Shaping a nanobody against a bacterial 8-oxo-dGTP diphosphatase

The target is an 8-oxo-dGTP diphosphatase from the Magnetococcaceae, a type of enzyme that clears an oxidized nucleotide before it can enter DNA. Its binding site combines a stretch of helix and loop near the C-terminus with neighboring strands and loops. The binder is a nanobody of 117 residues. All structures and binding outcomes here are computed predictions, not experimental measurements.

The target sequence is: MSAGGAGKPLLLVSAALIEDAAGRVLLTQRKPRAHLPLCWEFPGGKVEAGETPEAALMREMREEVGIEIADLKPWRFVSHDYATFHLLMPLFSCRIASGEPQALDVHAVAWFERDQLRALDWPPADEPLLEALLAQ

The starting nanobody is: DVQLVESGGGVVQPGGSLRLSCVASGYTFSLLQMGWYRQAPGKEREKVAHIYILGSTYYADSAKGRFTISRDESKNTVYLQMNSLRPEDTAAYYCRAMSDLDAEIYWGQGTLVTVSS

A model of the two together, with the target as the first chain:
């Protein structure tokens, strides 16, 4: 069977690459009871029916992190096959237009120096993104 | 179901060396993230070293320059070479894996390292 076989749902998630003036990267930590518990990831969430990936990302940043974002530009995407669903995740580089990050619907949110990123637990699907980020 | 079996622990004098091994089975080895953690009595378990599926590595500050993580695909084994050992390195050392397909975390049983004069 090819990847994404019949009957396996497609999960569309929109995510953000947010950097501060010092080059630190904003990440969120998944909740203990979620899939991939306590892994760190780029902030984002599911795209709902009727939303564009950009609109979903803006909504998720307000709901989960308490920030407004702007200047969304496509960066990369992830296509990854999990046992019970296929993940498709567009990523946008963007900036914070207003607000201070808060953990409103995630376990934690924090800024990381680039040399701290490999210390974190990353989902396997995100390894190519981590390496691409560190190579630039 | 991934199974992890550690070996190579023991008692060693300060300044000595040990090589820990962890044999993984029950999953395609090249699709596992592998790492070594340790836990000293009365302390929380801490990450010591990690090797990603794509081959990059991480070391805790306490391990940098002294410890080396590596993997041998032909033996389904991850190693931790520990040099210049100190009494502070005394701990139970645990192998950890995370699978790419199911994203599950697996732990070995641990192997004890004691550094004492």

Residues are numbered sequentially along each chain, not by an antibody scheme. The nanobody's CDR1 and CDR2 loops face the target segment from Arg118 to Glu131, where charged side chains mingle with Trp122, Pro124, Pro128 and Leu130. CDR3 reaches across to the target's His35, Leu36, Cys39 and the run from His80 to Ala83. Each trial makes one change to the baseline, the best design so far.

Trial 1 changes glutamine 33 to arginine in CDR1, and the probable result is a loss in affinity. The glutamine hydrogen-bonds to the target's Glu127 and to the backbone of its Trp122. Arginine forms a salt bridge with Glu127 and bonds to the backbone of Pro124, but gives up the bond to Trp122. Pairing opposite charges looks attractive, yet the shorter, neutral amide seems better matched to this spot. Gln33 stays.

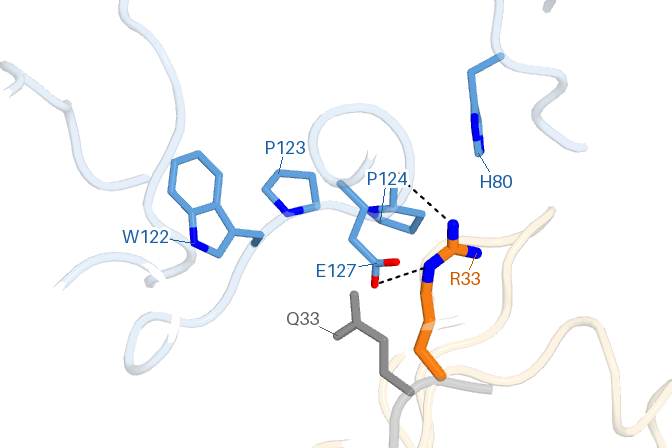
Glutamine 33 to arginine near the target's Trp122, Pro124 and Glu127, with the old side chain gray, the new one orange and target residues blue. Only one of the repeated predictions is pictured each time, with dashes for its possible hydrogen bonds; the text goes by what most predictions agree on, which may be fewer bonds.

Trial 2 changes leucine 101 to tyrosine in CDR3, and the interaction is predicted to strengthen. Leucine packs against the target's Tyr82 and makes a backbone-to-backbone hydrogen bond with Ala83. Tyrosine keeps both, extends the packing to Asp81 and Ala83, and hydrogen-bonds to the target's Lys8. A broad ring plausibly covers this strand and loop better than a branched aliphatic side chain. Tyr101 enters the baseline.

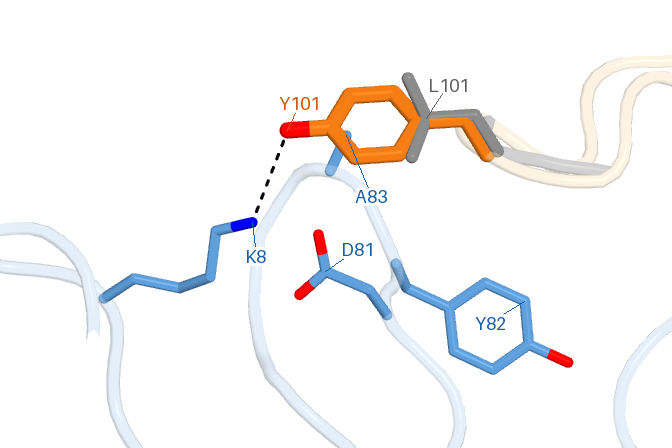
Leucine 101 to tyrosine beside the target's Lys8, Asp81, Tyr82 and Ala83.

Trial 3 changes leucine 54 to asparagine in CDR2, and the variant loses heavily to the baseline on predicted affinity. Leucine lies against the target's Glu127 and Pro128, while its backbone hydrogen-bonds to Glu127. The asparagine variant cannot be placed reliably on the target, so its contacts are unknown. A polar amide may be a poor substitute for leucine against the nonpolar proline ring. Leu54 is retained.

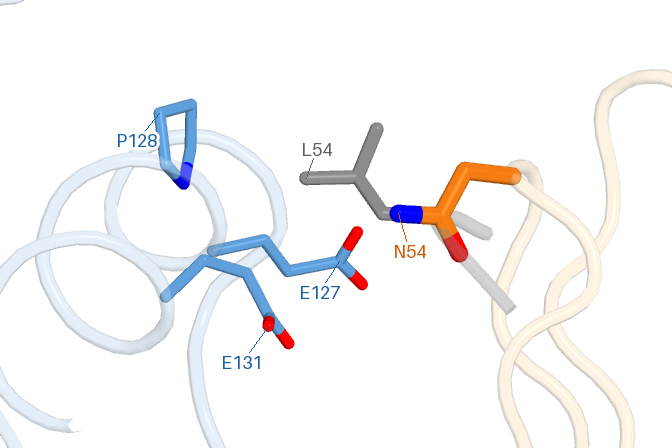
Leucine 54 to asparagine near the target's Glu127, Pro128 and Glu131.

Trial 4 changes glutamate 104 to arginine in CDR3, giving what is expected to be a superior binder. Neither side chain makes lasting contact with the target, so contacts do not explain the gain. The charge reversal might suit a site containing several acidic residues, or it might influence the shape of the loop, but both ideas are conjecture. Arg104 is carried forward.

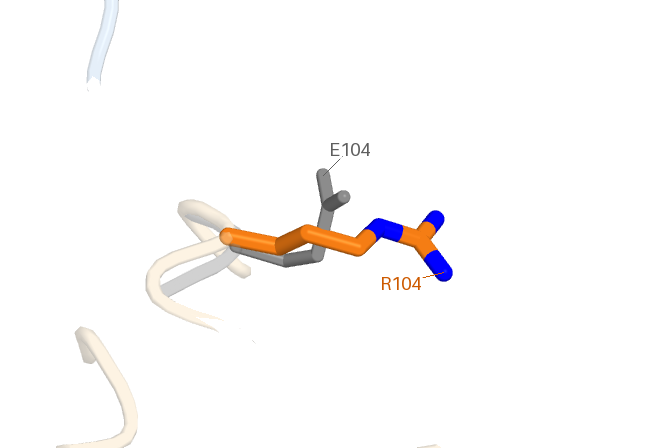
Glutamate 104 to arginine, with no target residue near enough to be drawn.

Trial 5 changes methionine 98 to phenylalanine in CDR3, and the likely result is a large loss in affinity. In this baseline model, methionine rests on the target's Pro124. Phenylalanine touches Leu36 and Cys39 as well, but the binder's Ser56 stops packing against the target's Arg118. The rigid ring may fit only by shifting the rest of the binder, so touching more residues need not mean a better fit. Met98 remains.

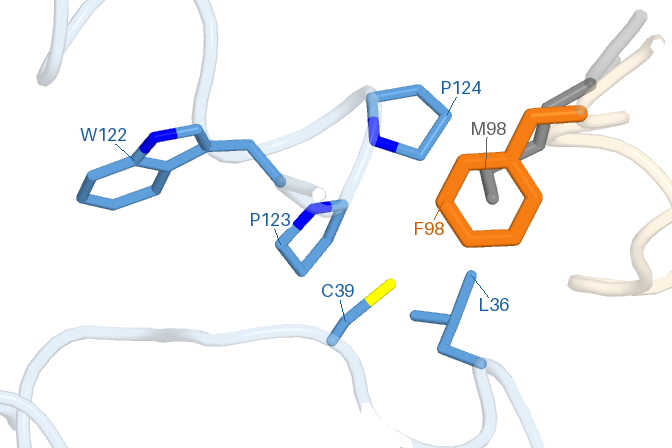
Methionine 98 to phenylalanine among the target's Leu36, Cys39 and Pro124.

Trial 6 changes leucine 54 to phenylalanine, and the modelled interaction is greatly weakened. Like leucine, phenylalanine packs on the target's Glu127 and Pro128 and keeps the backbone hydrogen bond to Glu127, so the contacts leave the loss unexplained. Together with the asparagine result, it suggests that this position depends on shape as well as nonpolar character. Leu54 stays.

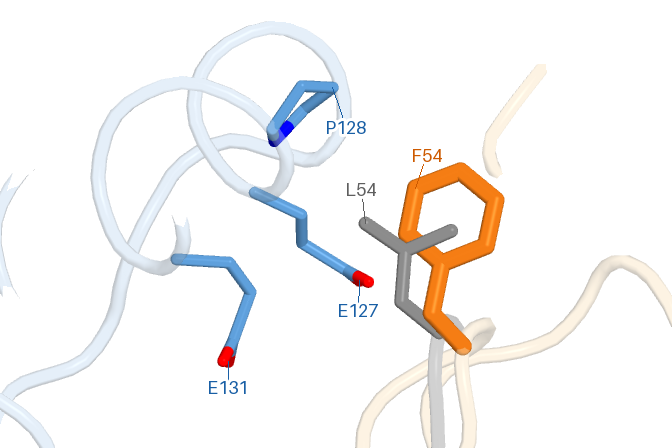
Leucine 54 to phenylalanine beside the target's Glu127, Pro128 and Glu131.

Trial 7 changes tyrosine 52 to serine in CDR2, and predicted affinity falls far below the baseline. The tyrosine packs among the target's Arg118, Trp122, Glu127 and Leu130, and hydrogen-bonds to the backbone of Arg118 and Leu120. Serine only grazes Glu127. Nearby, the binder's Gln33 loses its bond to the target's Trp122, and Leu54 loses its backbone bond to Glu127. New CDR3 contacts with the target's Leu36 and His80 do not compensate. The ring appears to anchor this side of the interface, and Tyr52 is kept.

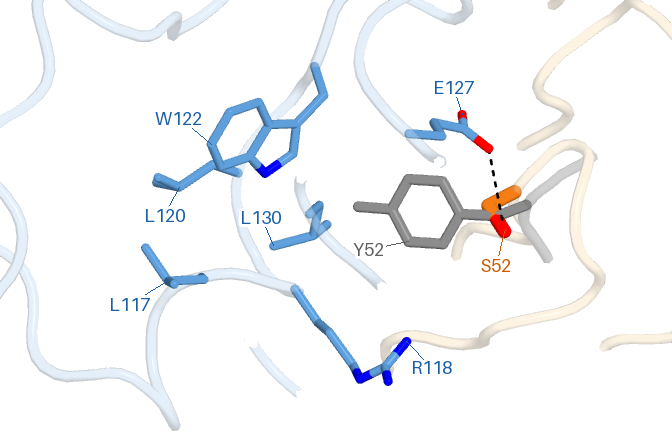
Tyrosine 52 to serine amid the target's Arg118, Leu120, Trp122, Glu127 and Leu130.

Trial 8 changes tyrosine 101 to leucine, and the binder is expected to be much inferior. Leucine still packs on the target's Tyr82 and Ala83, but the contacts with Lys8 and Asp81 disappear, as does the backbone bond with Ala83 in this model. The binder's Ala103 also comes away from the target's Tyr82. This reversal of trial 2 supports the value of a ring here, now with Arg104 present. Tyr101 remains.

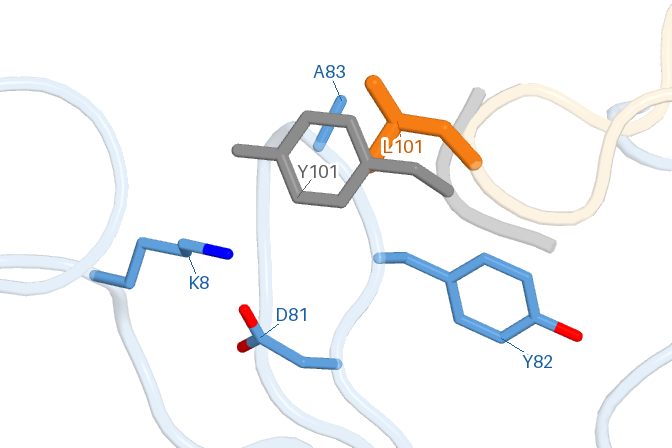
Tyrosine 101 to leucine beside the target's Lys8, Asp81, Tyr82 and Ala83.

Trial 9 changes tyrosine 52 to phenylalanine, and a gain in affinity is likely. Removing the hydroxyl sacrifices the hydrogen bonds to the backbone of the target's Arg118 and Leu120, but the ring still packs against Arg118, Trp122, Glu127 and Leu130. The binder's Gln33 and Ile53 also settle against the target's Pro124. Read alongside the serine variant, this points to the ring as the useful part. A buried hydroxyl must shed its water, and its hydrogen bonds may not repay that cost. Phe52 joins the baseline.

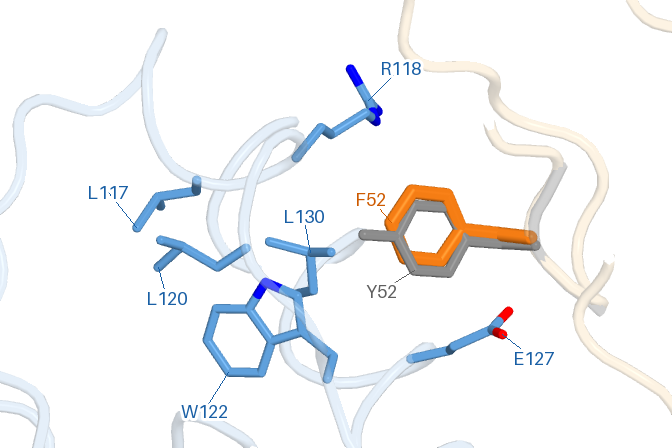
Tyrosine 52 to phenylalanine amid the target's Arg118, Leu120, Trp122, Glu127 and Leu130.

Trial 10 changes aspartate 100 to serine in CDR3, and the interaction is predicted to be essentially preserved. Both residues pack on the target's Pro124 and hydrogen-bond to His80 through their backbone, although serine no longer packs against His80. Because the bond comes from the main chain, it can survive a new side chain, and the negative charge seems to add little. With no clear advantage to serine, Asp100 stays.

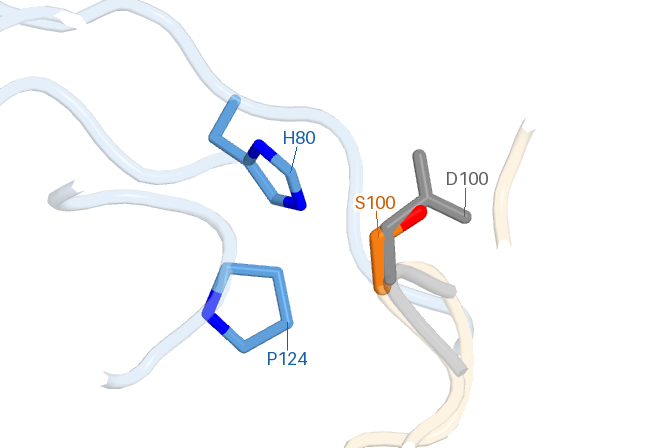
Aspartate 100 to serine near the target's His80 and Pro124.

Trial 11 changes tyrosine 58 to isoleucine in CDR2, and the variant loses to the baseline on computed affinity. Both side chains pack against the target's Arg118 and Ala119, and the binder's Ile105 even gains contact with the target's Pro37. The contacts therefore give no clear cause. One possibility is that a flat aromatic ring lies along an arginine more favorably than a branched side chain can. Tyr58 is retained.

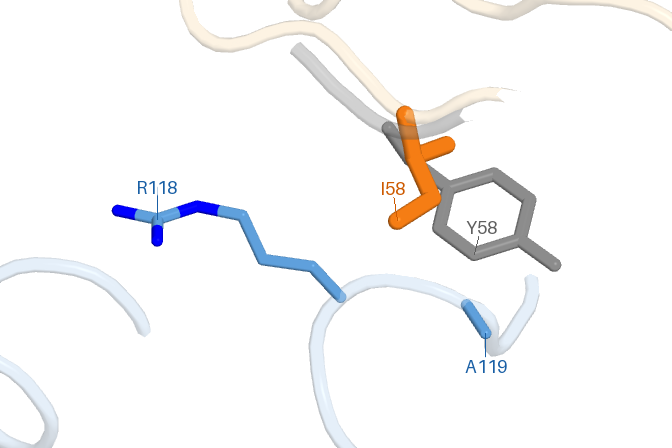
Tyrosine 58 to isoleucine beside the target's Arg118 and Ala119.

Trial 12 changes glutamine 33 to histidine, giving a binder predicted to be inferior. Histidine keeps the packing on the target's Pro124 but makes neither of glutamine's hydrogen bonds, to Trp122 and Glu127. Although the binder's Leu54 gains contact with the target's Glu131, Phe52 loses its packing on Trp122, and Ile53 its packing on Pro124 and Glu127. Both arginine and histidine miss the Trp122 backbone, which suggests that glutamine's reach and geometry matter. Gln33 remains.

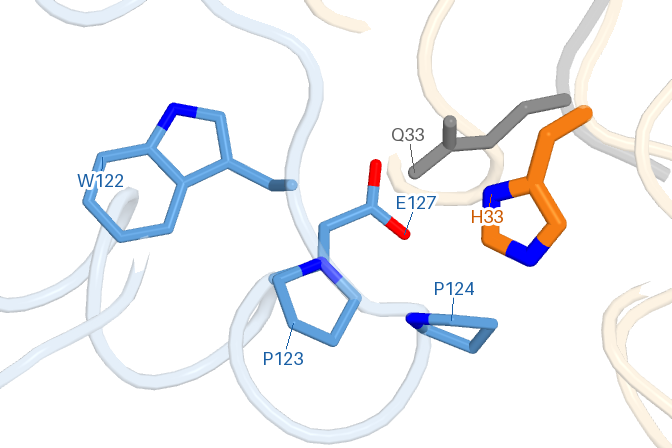
Glutamine 33 to histidine near the target's Trp122, Pro124 and Glu127.

Trial 13 changes leucine 54 to tyrosine, and affinity probably declines. The packing on the target's Glu127 and Pro128 and the backbone bond to Glu127 all persist, so again the contacts offer no explanation. The predicted penalty is milder than with phenylalanine, but neither ring matches leucine. A medium-sized aliphatic side chain seems to suit this helical surface best, and Leu54 is kept.

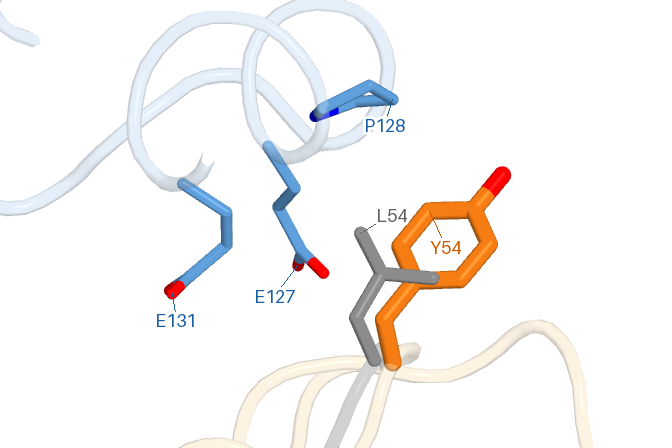
Leucine 54 to tyrosine beside the target's Glu127, Pro128 and Glu131.

Trial 14 changes isoleucine 53 to lysine in CDR2, and the interaction is predicted to weaken sharply. Isoleucine packs on the target's Pro124 and Glu127, with a backbone hydrogen bond to Glu127. Lysine keeps the Glu127 contacts but forms no salt bridge and leaves Pro124. The binder's Gln33 loses its bond to Trp122 and its packing on Glu127, while Leu54 lifts off Pro128. A compact nonpolar residue here apparently helps hold its neighbors against the target. Ile53 stays.

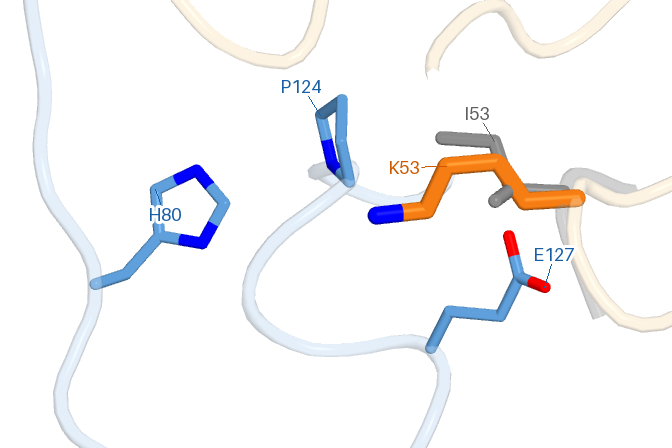
Isoleucine 53 to lysine near the target's His80, Pro124 and Glu127.

Trial 15 changes isoleucine 53 to leucine, and the variant falls behind the baseline in predicted affinity. Leucine, like lysine, keeps the contacts with the target's Glu127 but not with Pro124. The binder's Gln33 again loses its bond to Trp122, along with its packing on Pro124 and Glu127. Since leucine and isoleucine are isomers, the difference probably lies in shape, with isoleucine branching closer to the backbone. Lysine lacks that branch and adds a charge, which may account for its larger penalty. Ile53 is retained.

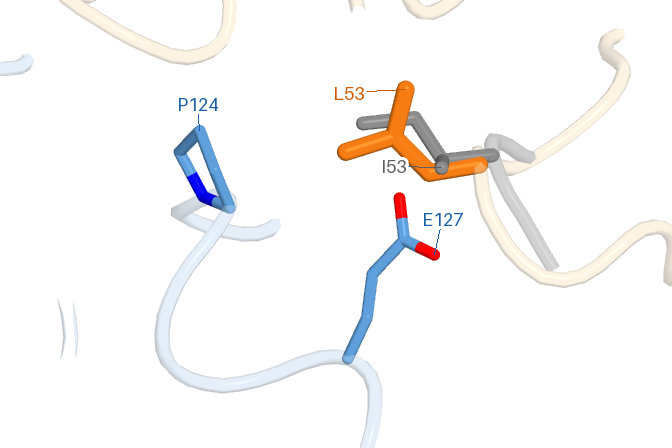
Isoleucine 53 to leucine beside the target's Pro124 and Glu127.

Trial 16 changes aspartate 102 to tryptophan in CDR3, and the result is expected to be a poorer binder. Aspartate only brushes the target's His35, and tryptophan makes similarly faint contact with His35 and Leu36. Elsewhere in the loop, Met98 loses its packing on the target's Pro124, Asp100 its backbone bond to His80, and Tyr101 its packing on Asp81. The bulky ring seems to disturb CDR3 without finding a surface of its own. Asp102 remains.

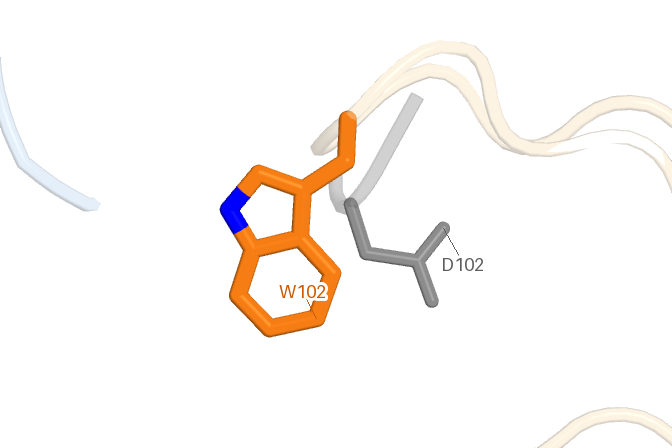
Aspartate 102 to tryptophan, with the old binder laid onto the new pose and no target residue near enough to be drawn.

Trial 17 changes tyrosine 101 to phenylalanine, and there is probably no real difference in affinity. Phenylalanine loses contact with the target's Asp81 but keeps the packing on Tyr82 and Ala83 and the backbone bond with Ala83. The hydrogen bond to the target's Lys8 seen earlier is already absent from this baseline model. The advantage over leucine therefore seems to come mainly from the ring, with little help from the hydroxyl. Tyr101 stays.

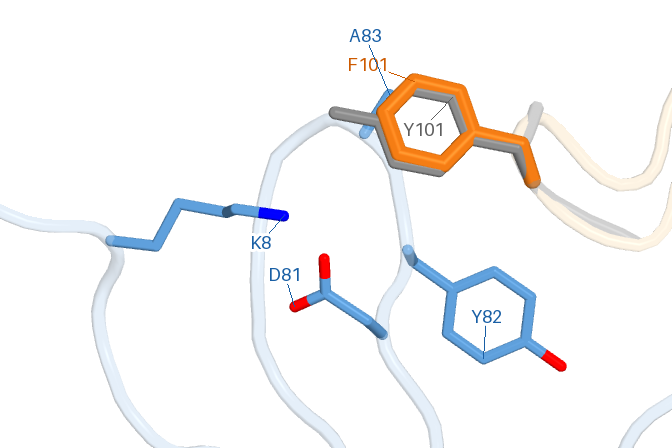
Tyrosine 101 to phenylalanine beside the target's Lys8, Asp81, Tyr82 and Ala83.

Trial 18 changes methionine 98 to glutamine, and the modelled interaction is weakened. In the current baseline, methionine packs against the target's Leu36, Cys39 and Pro124, whereas glutamine touches only Pro124. The binder's Gln33 also loses its bond to Trp122 and its packing on Pro124 and Glu127. Glutamine is similar in length but polar, and phenylalanine is nonpolar but rigid and bulky, so this patch appears to need a side chain that is both flexible and nonpolar. Met98 is kept.

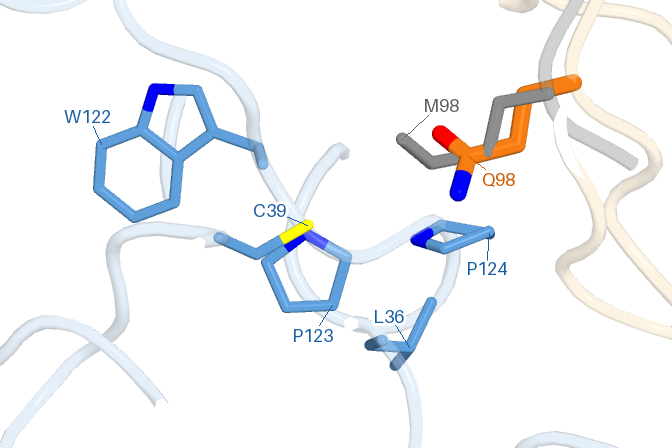
Methionine 98 to glutamine among the target's Leu36, Cys39 and Pro124.

The best design overall is the one reached in trial 9. It carries three changes: leucine 101 to tyrosine, glutamate 104 to arginine and tyrosine 52 to phenylalanine. It is predicted to bind far better than the starting nanobody, and its interface is modelled with confidence.

Its sequence is: DVQLVESGGGVVQPGGSLRLSCVASGYTFSLLQMGWYRQAPGKEREKVAHIFILGSTYYADSAKGRFTISRDESKNTVYLQMNSLRPEDTAAYYCRAMSDYDARIYWGQGTLVTVSS

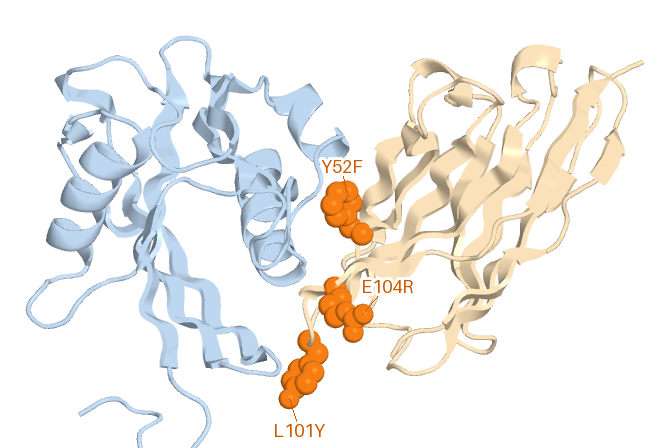
The final complex, with the target pale blue, the binder pale orange and the side chains that differ from the start shown as orange spheres.

For this target, the predictions favor a binder with an aromatic ring on each side of the site. At position 52, phenylalanine fits among the target's Arg118, Trp122, Glu127 and Leu130. At position 101, either tyrosine or phenylalanine covers the target's Tyr82 and Ala83. Around these anchors, the preferred residues are Gln33 to bridge the target's Trp122 backbone and Glu127, Ile53 against Pro124, Leu54 against Pro128, Tyr58 along Arg118, and a flexible Met98 among Leu36, Cys39 and Pro124.

Position 100 accepts aspartate or serine, and arginine is favored over glutamate at 104 despite making no steady contact. The binder's Lys47 and Arg96 form salt bridges with the target's Asp121, its Ser56 hydrogen-bonds to Arg118 and Glu131, and its Ala103 packs on His35, Leu36 and Tyr82, though the importance of these contacts is untested.

The predictions argue against removing the rings at 52, 58 or 101, adding rings at 33, 54, 98 or 102, and placing polar side chains at 53, 54 or 98. They also discourage a positive charge at 33 or 53, however inviting the target's Glu127 looks. Across this site, they favor side chains whose shape fits while leaving their neighbors' contacts intact.